# Mutating a minibinder against a Lactobacillaceae thioredoxin

The target was a thioredoxin from Lactobacillaceae, a small protein that reduces disulfides. The binding site comprised its cysteine-containing motif, the adjoining helix and a neighbouring loop leading into another helix.

Target sequence: MKGGVHMAVLEVTDQNFADETGTGLTVTNFHATWCGSCQMMTPIISKLAEEMNGTVKFANMDMDQNPYVARYYGIKSLPTMLVRRDGKVVKIIVGVRSVSRLRAEIKQLE

Starting binder, 66 residues: PRYERYFERFARGLEAGDDDEIIDLFLEYYEEVVGPGDGDLSDDNINDAYRRFVRRMRRRYLRRLA

Predicted structure:
């Protein structure tokens, strides 16, 4: 699995969230610097973004720097993955997840 | 037992220098032992659990080499 190349996951903002995640099946991983376990999700999200490239779009979002979207969706705990299909919420996943667990949860929504 | 599956994966990850795989492996272990729950463990508790997991597995790995 170690290839030395990481899939870059787009960091979205309040200004571009709707445009970047408004079409298709998308997963937005909310994080903040005060959330230590959020760092564990970085490689998980990157790996799945590579695995599901072309079928699911992944994004990261800092909720301290971008409070509007997080407040709108009531994001209170971190990390939280917000799953939307064509802009409509289909699932909210709270807490850390392994690759296999997160993959299974996303596959159920495809 | 279940530790055998986790230890062999840990050893491969350690030998490959694949820290991302070790994080993923820990999260699988954490999900099995603690359960995903409503996040009733704090960030400090999860990070402490990770450090203890790695320390325990690394110690076992070194004993295997001896």
């Amino acid at each position: 699995m170690k290839g030395g190349v990481h899939m870059a996951v787009l960091e979205v903002t309040d200004q571009n969230f709707a445009d970047e995640t408004g079409t298709g099946l998308t997963v937005t991983n909310f994080h903040a610097t005060w959330c230590g376990s959020c760092q564990m999700m970085t490689p998980i999200i990157s790996k799945l973004a590579e695995e599901m490239n072309g079928t699911v779009k992944f994004a990261n979002m800092d909720m301290d720097q971008n409070p509007y979207v997080a407040r709108y969706y009531g994001i209170k705990s971190l990390p939280t993955m917000l799953v939307r299909r064509d802009g409509k919420v289909v699932k909210i996943i709270v807490g850390v997840r392994s690759v296999s667990r997160l993959r299974a949860e996303i596959k159920q929504l495809e | 037992p279940r530790y055998e599956r986790y230890f062999e994966r840990f050893a491969r990850g350690l030998e490959a220098g694949d820290d991302d795989e070790i994080i993923d492996l820990f999260l699988e272990y954490y999900e099995e032992v603690v359960g995903p729950g409503d996040g009733d463990l704090s960030d400090d508790n999860i990070n402490d659990a990770y450090r203890r997991f790695v320390r325990r597995m690394r110690r076992r790995y070194l004993r295997r080499l001896a």

Initially, binder Ile23, Phe26, Leu27, Ile46 and Tyr50 gathered around target Met40. Binder Asp24, Glu31 and Asp43 formed hydrogen bonds with target Val99, Ser98 and Gly36/Ser37, respectively.

All structures and outcomes here reflect how a predictive model saw the interface, and none was measured at the bench. Each mutant was built from, and compared with, the best binder so far, called the reference.

## 1. F26V/P36E/N47D

F26V/P36E/N47D underperformed badly in silico. Binder Phe26 had rested on target Met40, while Pro36 and Asn47 only grazed the target. The mutant could not be placed reliably, leaving the effects of the smaller side chain and the added charges unresolved.

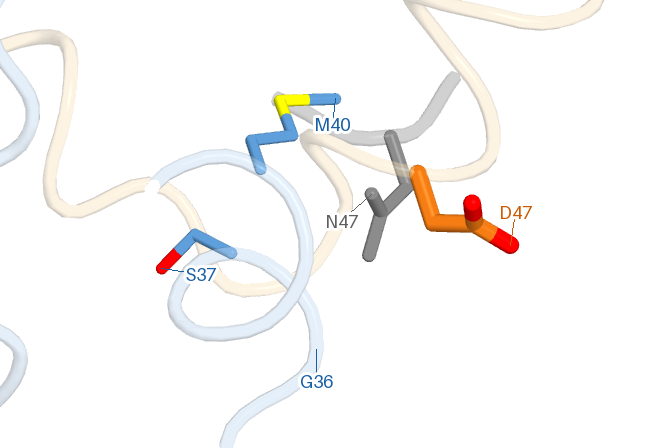
N47D beside target Gly36, Ser37 and Met40, with the old side chain gray, the new one orange and target residues blue. The close-ups each come from a single predicted structure, whose polar contacts are dashed; some don't hold up in repeat predictions, and the text doesn't count them.

## 2. E21Q/D24N/E31M

With E21Q/D24N/E31M, the modelled interaction became much weaker, and no dependable pose emerged. Binder Glu21 had lacked steady contacts, but Asp24 and Glu31 had hydrogen-bonded to target Val99 and Ser98. Asparagine can preserve such bonds and methionine is poorly suited to them, making E31M a plausible suspect.

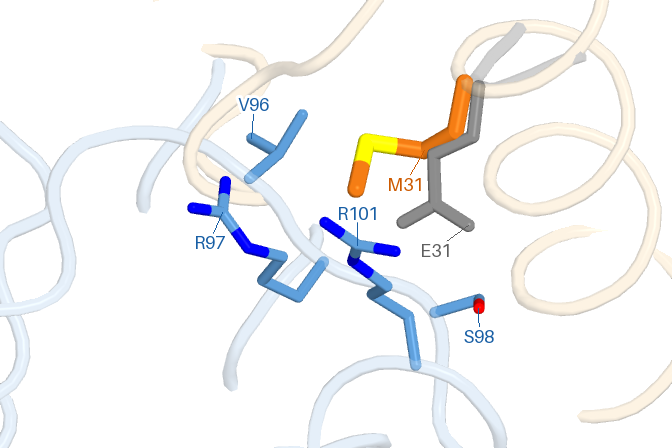
E31M laid onto the reference pose, near target Arg97, Ser98 and Arg101.

## 3. D24K/D43Y

D24K/D43Y also underperformed by a wide margin in silico. Both binder aspartates had hydrogen-bonded to the target backbone near the start of a helix, where exposed NH groups welcome small acceptors. Lysine and bulky tyrosine probably suited these sites poorly, although the pose was too uncertain to tell.

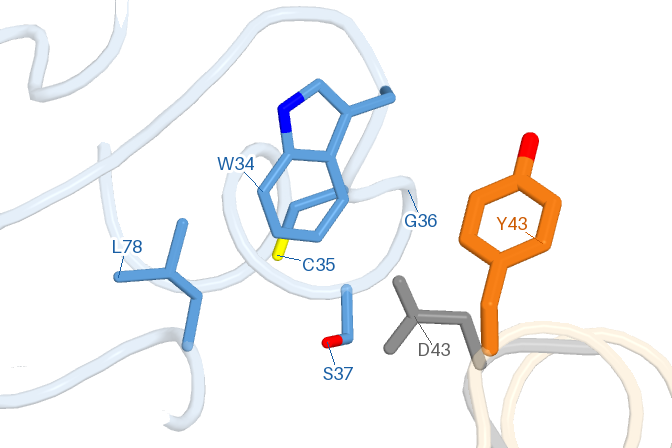
D43Y laid onto the reference pose, near target Cys35, Gly36 and Ser37.

## 4. D43L/N47Q

D43L/N47Q greatly weakened the modelled interaction. Binder Leu43 packed against target Cys35 and Ser37 but could not make the aspartate's hydrogen bonds. Gln47 touched only target Gly36, and binder Phe26 lost its hold on target Met40. Nonpolar packing apparently made a poor substitute for the polar anchor.

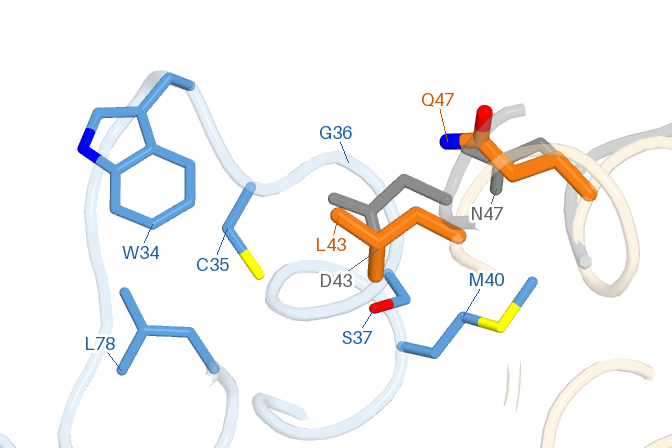
D43L/N47Q with target Cys35, Gly36, Ser37 and Met40.

## 5. A16E/F26W/Y30F

A16E/F26W/Y30F fell far short of the reference in silico. Of the three binder positions, only 26, in helix 2, had contacted the target steadily, at Met40. Tryptophan may have crowded that spot, but without a credible pose this remained conjecture.

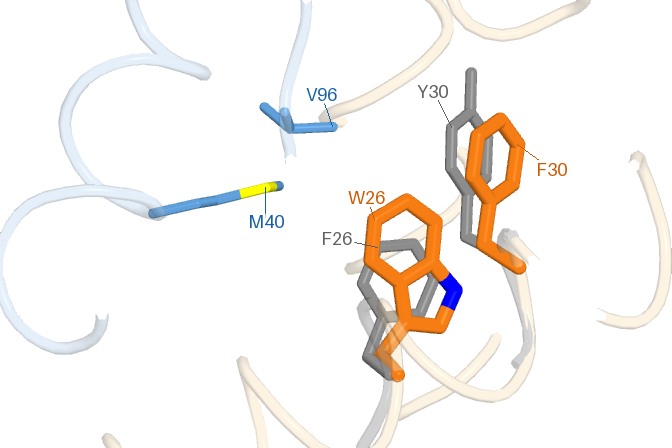
F26W/Y30F near target Met40 and Val96.

## 6. D20F/Y50M

The modelled interaction weakened with D20F/Y50M. Binder Phe20 extended the aspartate's contact with target Pro43 to Ile44, Lys47 and Val99, and Met50 still met target Met40. However, binder Asp24 and Leu27 both lost target Ile44, so the ring may have displaced useful packing. The starting design remained the reference.

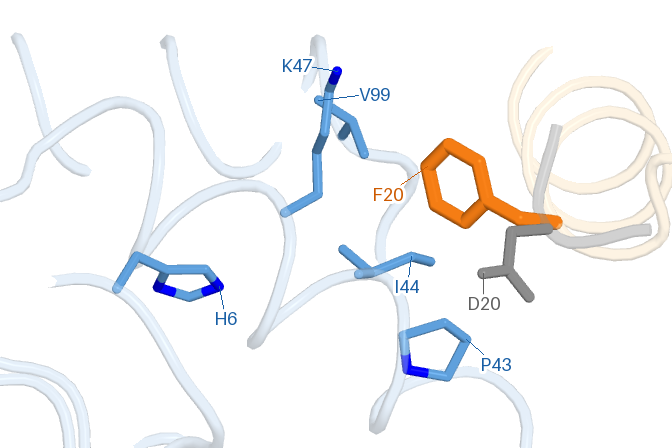
D20F with target Pro43, Ile44, Lys47 and Val99.

## 7. N47M

N47M outperformed the reference in silico and replaced it. In binder helix 3, asparagine had only brushed target Gly36, Ser37 and Met40, whereas methionine packed against them. Binder Asp43 also gained a hydrogen bond to the backbone of target Ser37. The flexible, nonpolar side chain probably filled space beside this anchor and helped seat it.

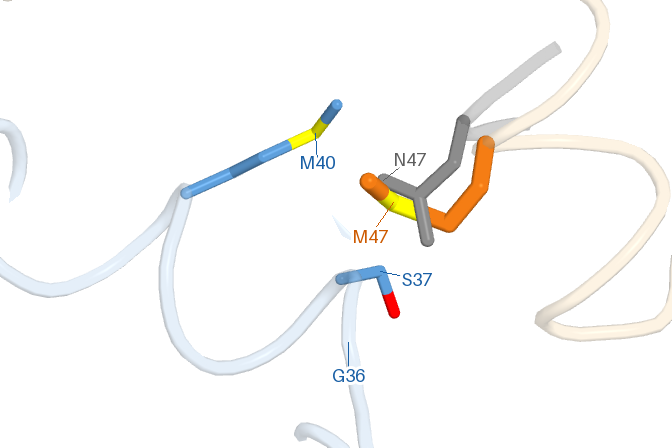
N47M with target Gly36, Ser37 and Met40.

## 8. D24N/Y30L/I46V

D24N/Y30L/I46V strengthened the modelled interaction and became the reference. Binder Asn24 preserved the packing on target Ile44 and Val99 and the backbone hydrogen bond to Val99, so that bond did not require a charge. Leu30 only skimmed target Val96, which Tyr30 had come to rest against. Val46 packed on target Ser37 and Met40, where Ile46 had by then sat loosely. No single mutation could be credited.

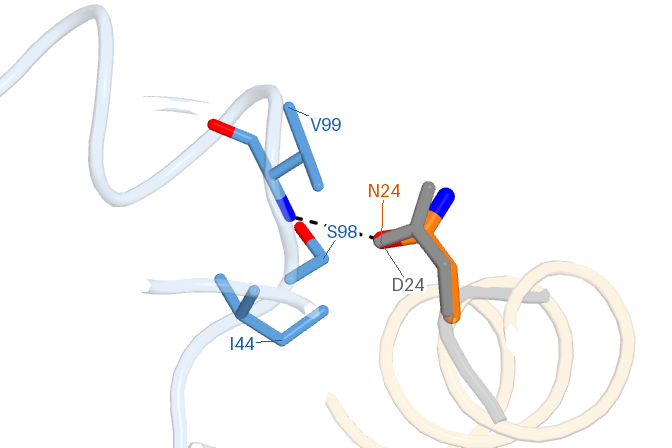
D24N with target Ile44, Ser98 and Val99.

## 9. F26A/V46H

F26A/V46H underperformed severely in silico and yielded no trustworthy pose. Both original binder residues had packed on target Met40. Removing a ring and introducing a polar imidazole probably disrupted the hydrophobic surroundings of that methionine.

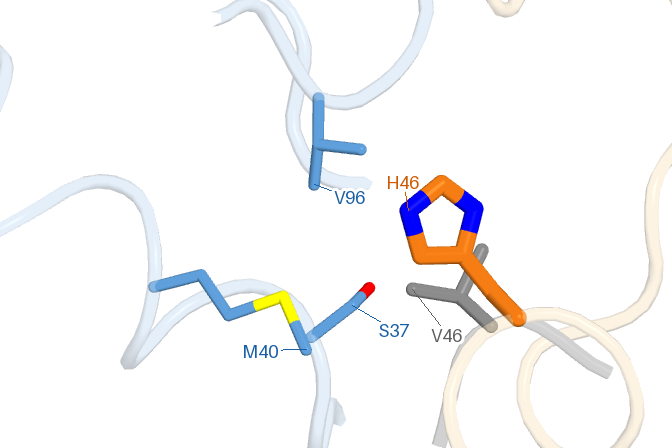
V46H near target Ser37, Met40 and Val96.

## 10. D19R/E32D/M47Q

D19R/E32D/M47Q left the modelled interaction essentially unchanged, and the reference stood. Binder positions 19 and 32 had no steady contacts before or after. Gln47 kept target Gly36 but lost Ser37 and Met40, suggesting that methionine's extra packing was dispensable in this background, unless the other mutations compensated.

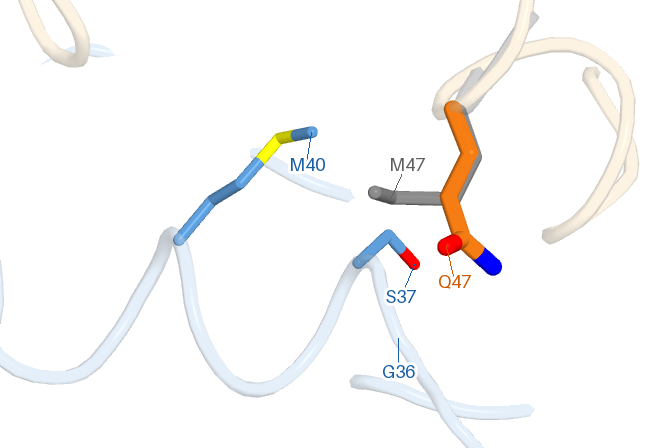
M47Q with target Gly36, Ser37 and Met40.

## 11. D40T/V46I

D40T/V46I outperformed the reference in silico and was carried forward. The restored binder Ile46 packed on target Ser37 and Met40, as valine had. In the binder's loop, Thr40 gave up the aspartate's contact with target Val94, while the Gly37 backbone gained a hydrogen bond to target Arg97. A better-placed loop may have helped, though neither mutation was tested alone.

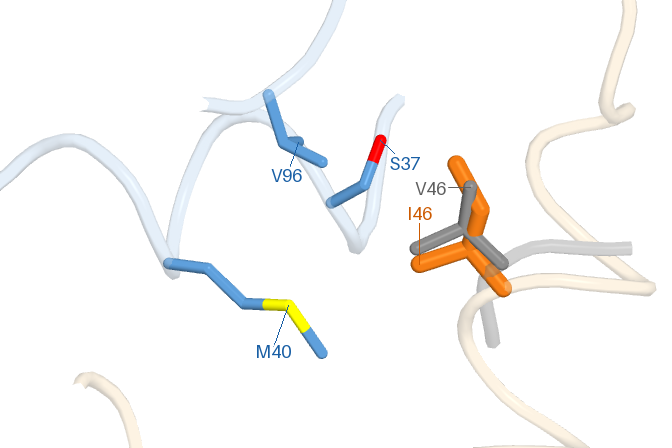
V46I with target Ser37, Met40 and Val96.

## 12. D20Q

D20Q made the modelled interaction weaker. Binder Gln20 touched target Pro43 just as aspartate had, so the contacts offered no explanation. Losing a negative charge near target Lys47, or at the start of binder helix 2, might have mattered here and in D20F.

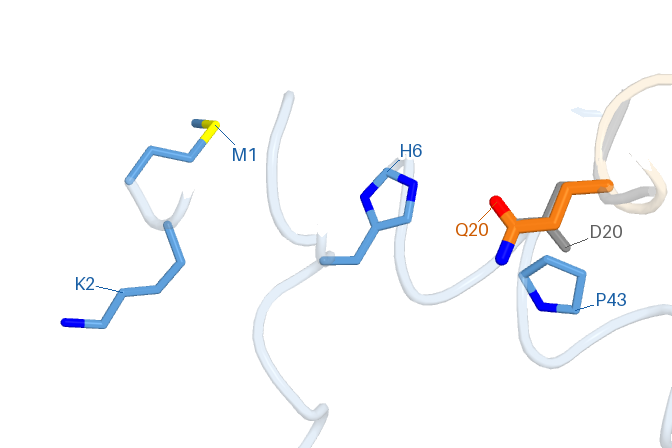
D20Q with target His6 and Pro43.

## 13. D19R

On its own, D19R performed on a par with the reference in silico and was not retained. Neither side chain at this helix 2 position engaged the target steadily, which probably explained why reversing the charge mattered so little.

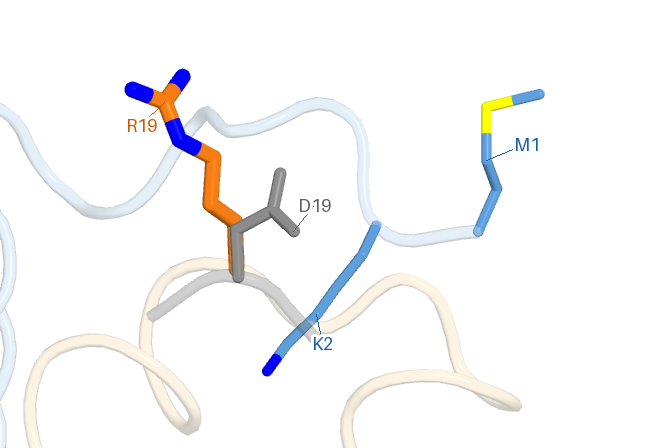
D19R near target Met1 and Lys2.

## 14. D19E

The modelled interaction held steady with D19E, and the reference was kept. Lengthening the binder's acidic side chain created no lasting contact, again placing position 19 outside the working interface.

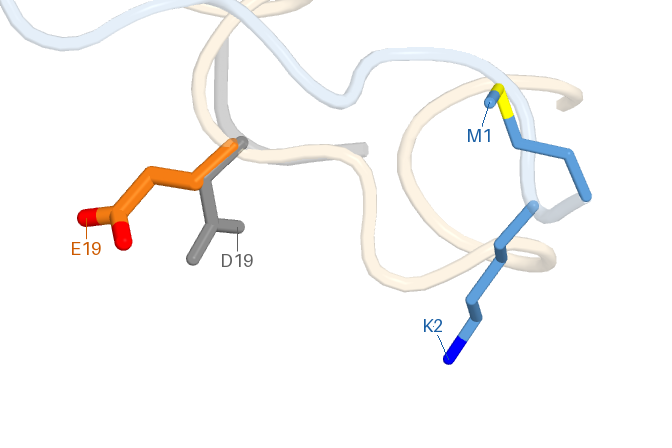
D19E near target Met1 and Lys2.

## 15. D18V/L30W/E31N

D18V/L30W/E31N underperformed heavily in silico, with no reliable placement. Binder Asp18 had lacked steady contacts and Leu30 had grazed target Val96, but Glu31 had bonded to the backbone and side chain of target Ser98. Asparagine may have been too short to do so, or tryptophan too large next door.

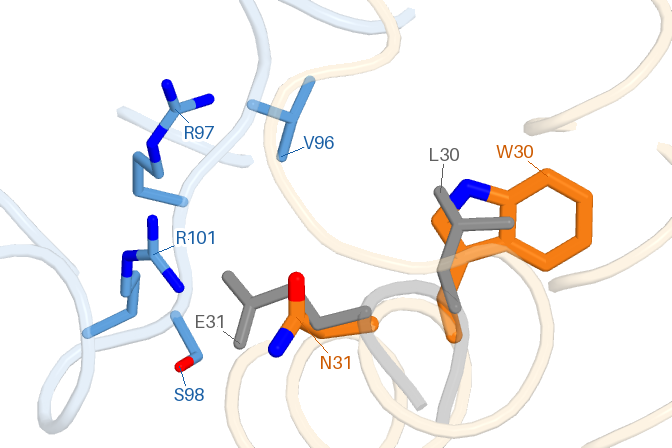
L30W/E31N near target Val96, Arg97, Ser98 and Arg101.

## 16. F26M/Y50A

With F26M/Y50A, the modelled interaction grew far weaker. Binder Met26 still reached target Met40, but Ala50 did not, and binder Ile46 and Met47 lost it too. A new contact between binder Ile23 and target Pro43 evidently did not compensate. The aromatic pair seemed to support the whole cluster around target Met40.

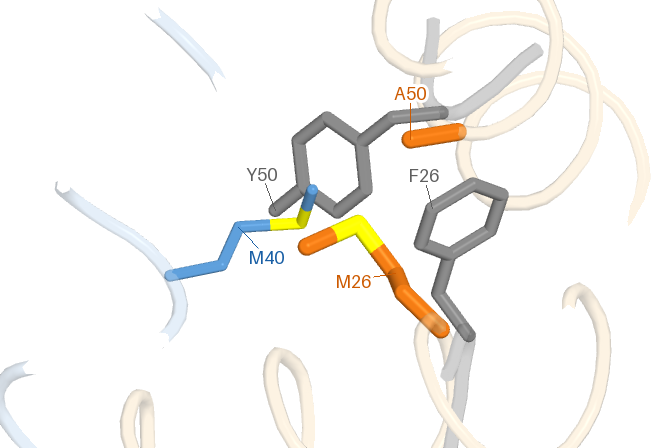
F26M/Y50A with target Met40.

## 17. D18E/E31L/P36V

D18E/E31L/P36V sharply weakened the modelled interaction. Binder position 18 remained without steady contacts. Leu31 lost the hydrogen bonds to target Ser98 and merely brushed the surface, while Val36 lost the packing that Pro36 now made on target Arg101. Nonpolar leucine probably left this polar patch unsatisfied.

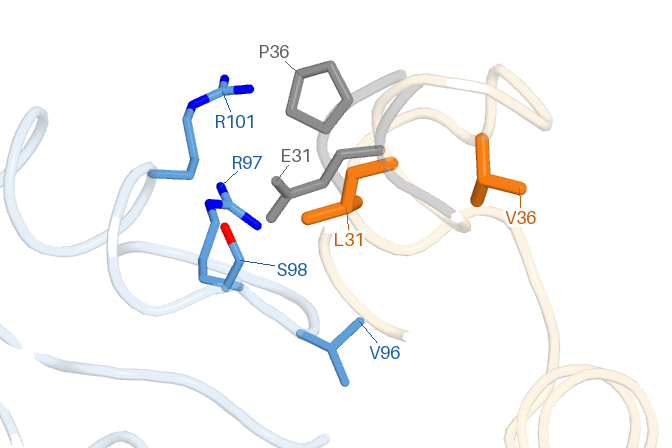
E31L/P36V with target Val96, Arg97, Ser98 and Arg101.

## 18. D20Y/E31Q/G37K

D20Y/E31Q/G37K underperformed in silico. Binder Tyr20 spread from target Pro43 onto Ile44 and Lys47, and binder Asp38 gained salt bridges to target Arg97 and Arg101. Yet Gln31 kept only its packing on target Arg101, and Lys37 lost glycine's backbone bond to target Arg97. The lost hydrogen bonds, including those to target Ser98, may have outweighed the gains.

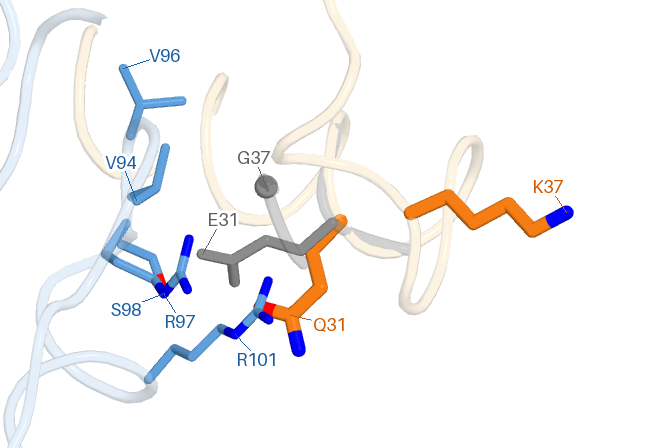
E31Q/G37K with target Arg97, Ser98 and Arg101.

## 19. L30N/E31K/D43E

L30N/E31K/D43E left the modelled interaction much weaker and the pose undefined. Besides making binder position 30 polar, it altered the anchors to target Ser98 and Gly36/Ser37. Lys31 may have been repelled by target Arg101, and Glu43 may have been too long for the aspartate's site.

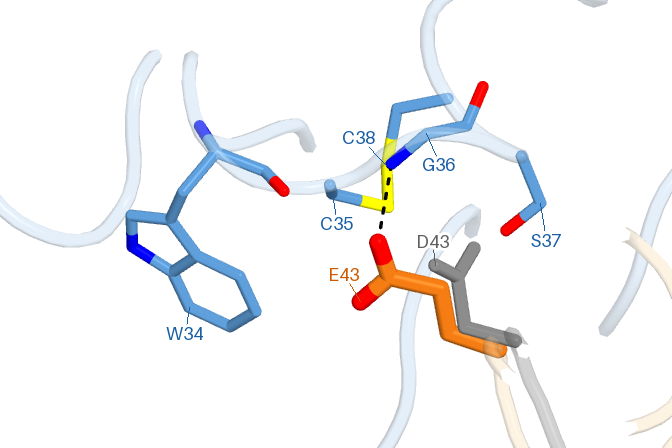
D43E near target Cys35, Gly36 and Ser37.

## What the predictions favored

The best design was mutant 11, which differed from the start by D24N/Y30L/D40T/N47M. It far outperformed the starting binder in silico, and its interface was predicted with confidence.

Final binder: PRYERYFERFARGLEAGDDDEIINLFLEYLEEVVGPGDGTLSDDNIMDAYRRFVRRMRRRYLRRLA

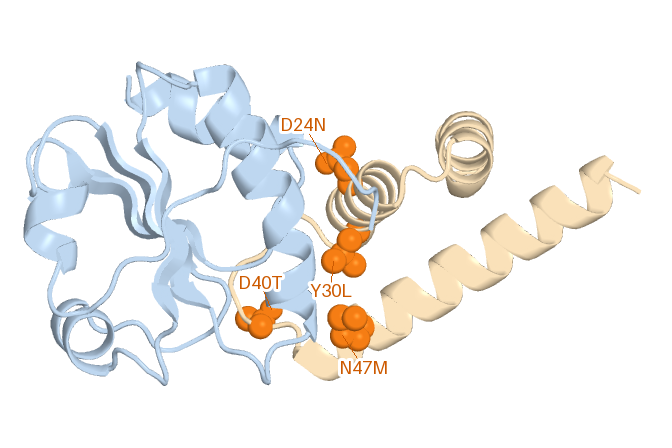
The final complex, with the target pale blue, the binder pale orange and side chains that differ from the start as orange spheres.

The predictions favored a hydrophobic cluster around target Met40: aromatic binder Phe26 and Tyr50, aliphatic Ile23, and isoleucine or valine at 46. Methionine improved on asparagine at binder position 47, although glutamine was tolerated in one combination. Binder Leu27 extended the packing to target Ile44 and Val96.

Around this cluster, they favored hydrogen-bond acceptors of suitable length: binder Asp43 for target Gly36 and Ser37, Glu31 for target Ser98, and asparagine or aspartate at 24 for target Val99. Binder Pro36 and Gly37 held the loop against target Arg101 and Arg97. Aspartate was preferred at binder position 20, whereas 19 accepted either charge.

The changes to avoid were replacements of binder Asp20, Phe26, Glu31, Asp43 or Tyr50. Every mutant carrying one underperformed in silico, even when it added contacts, although only D20Q was tested in isolation.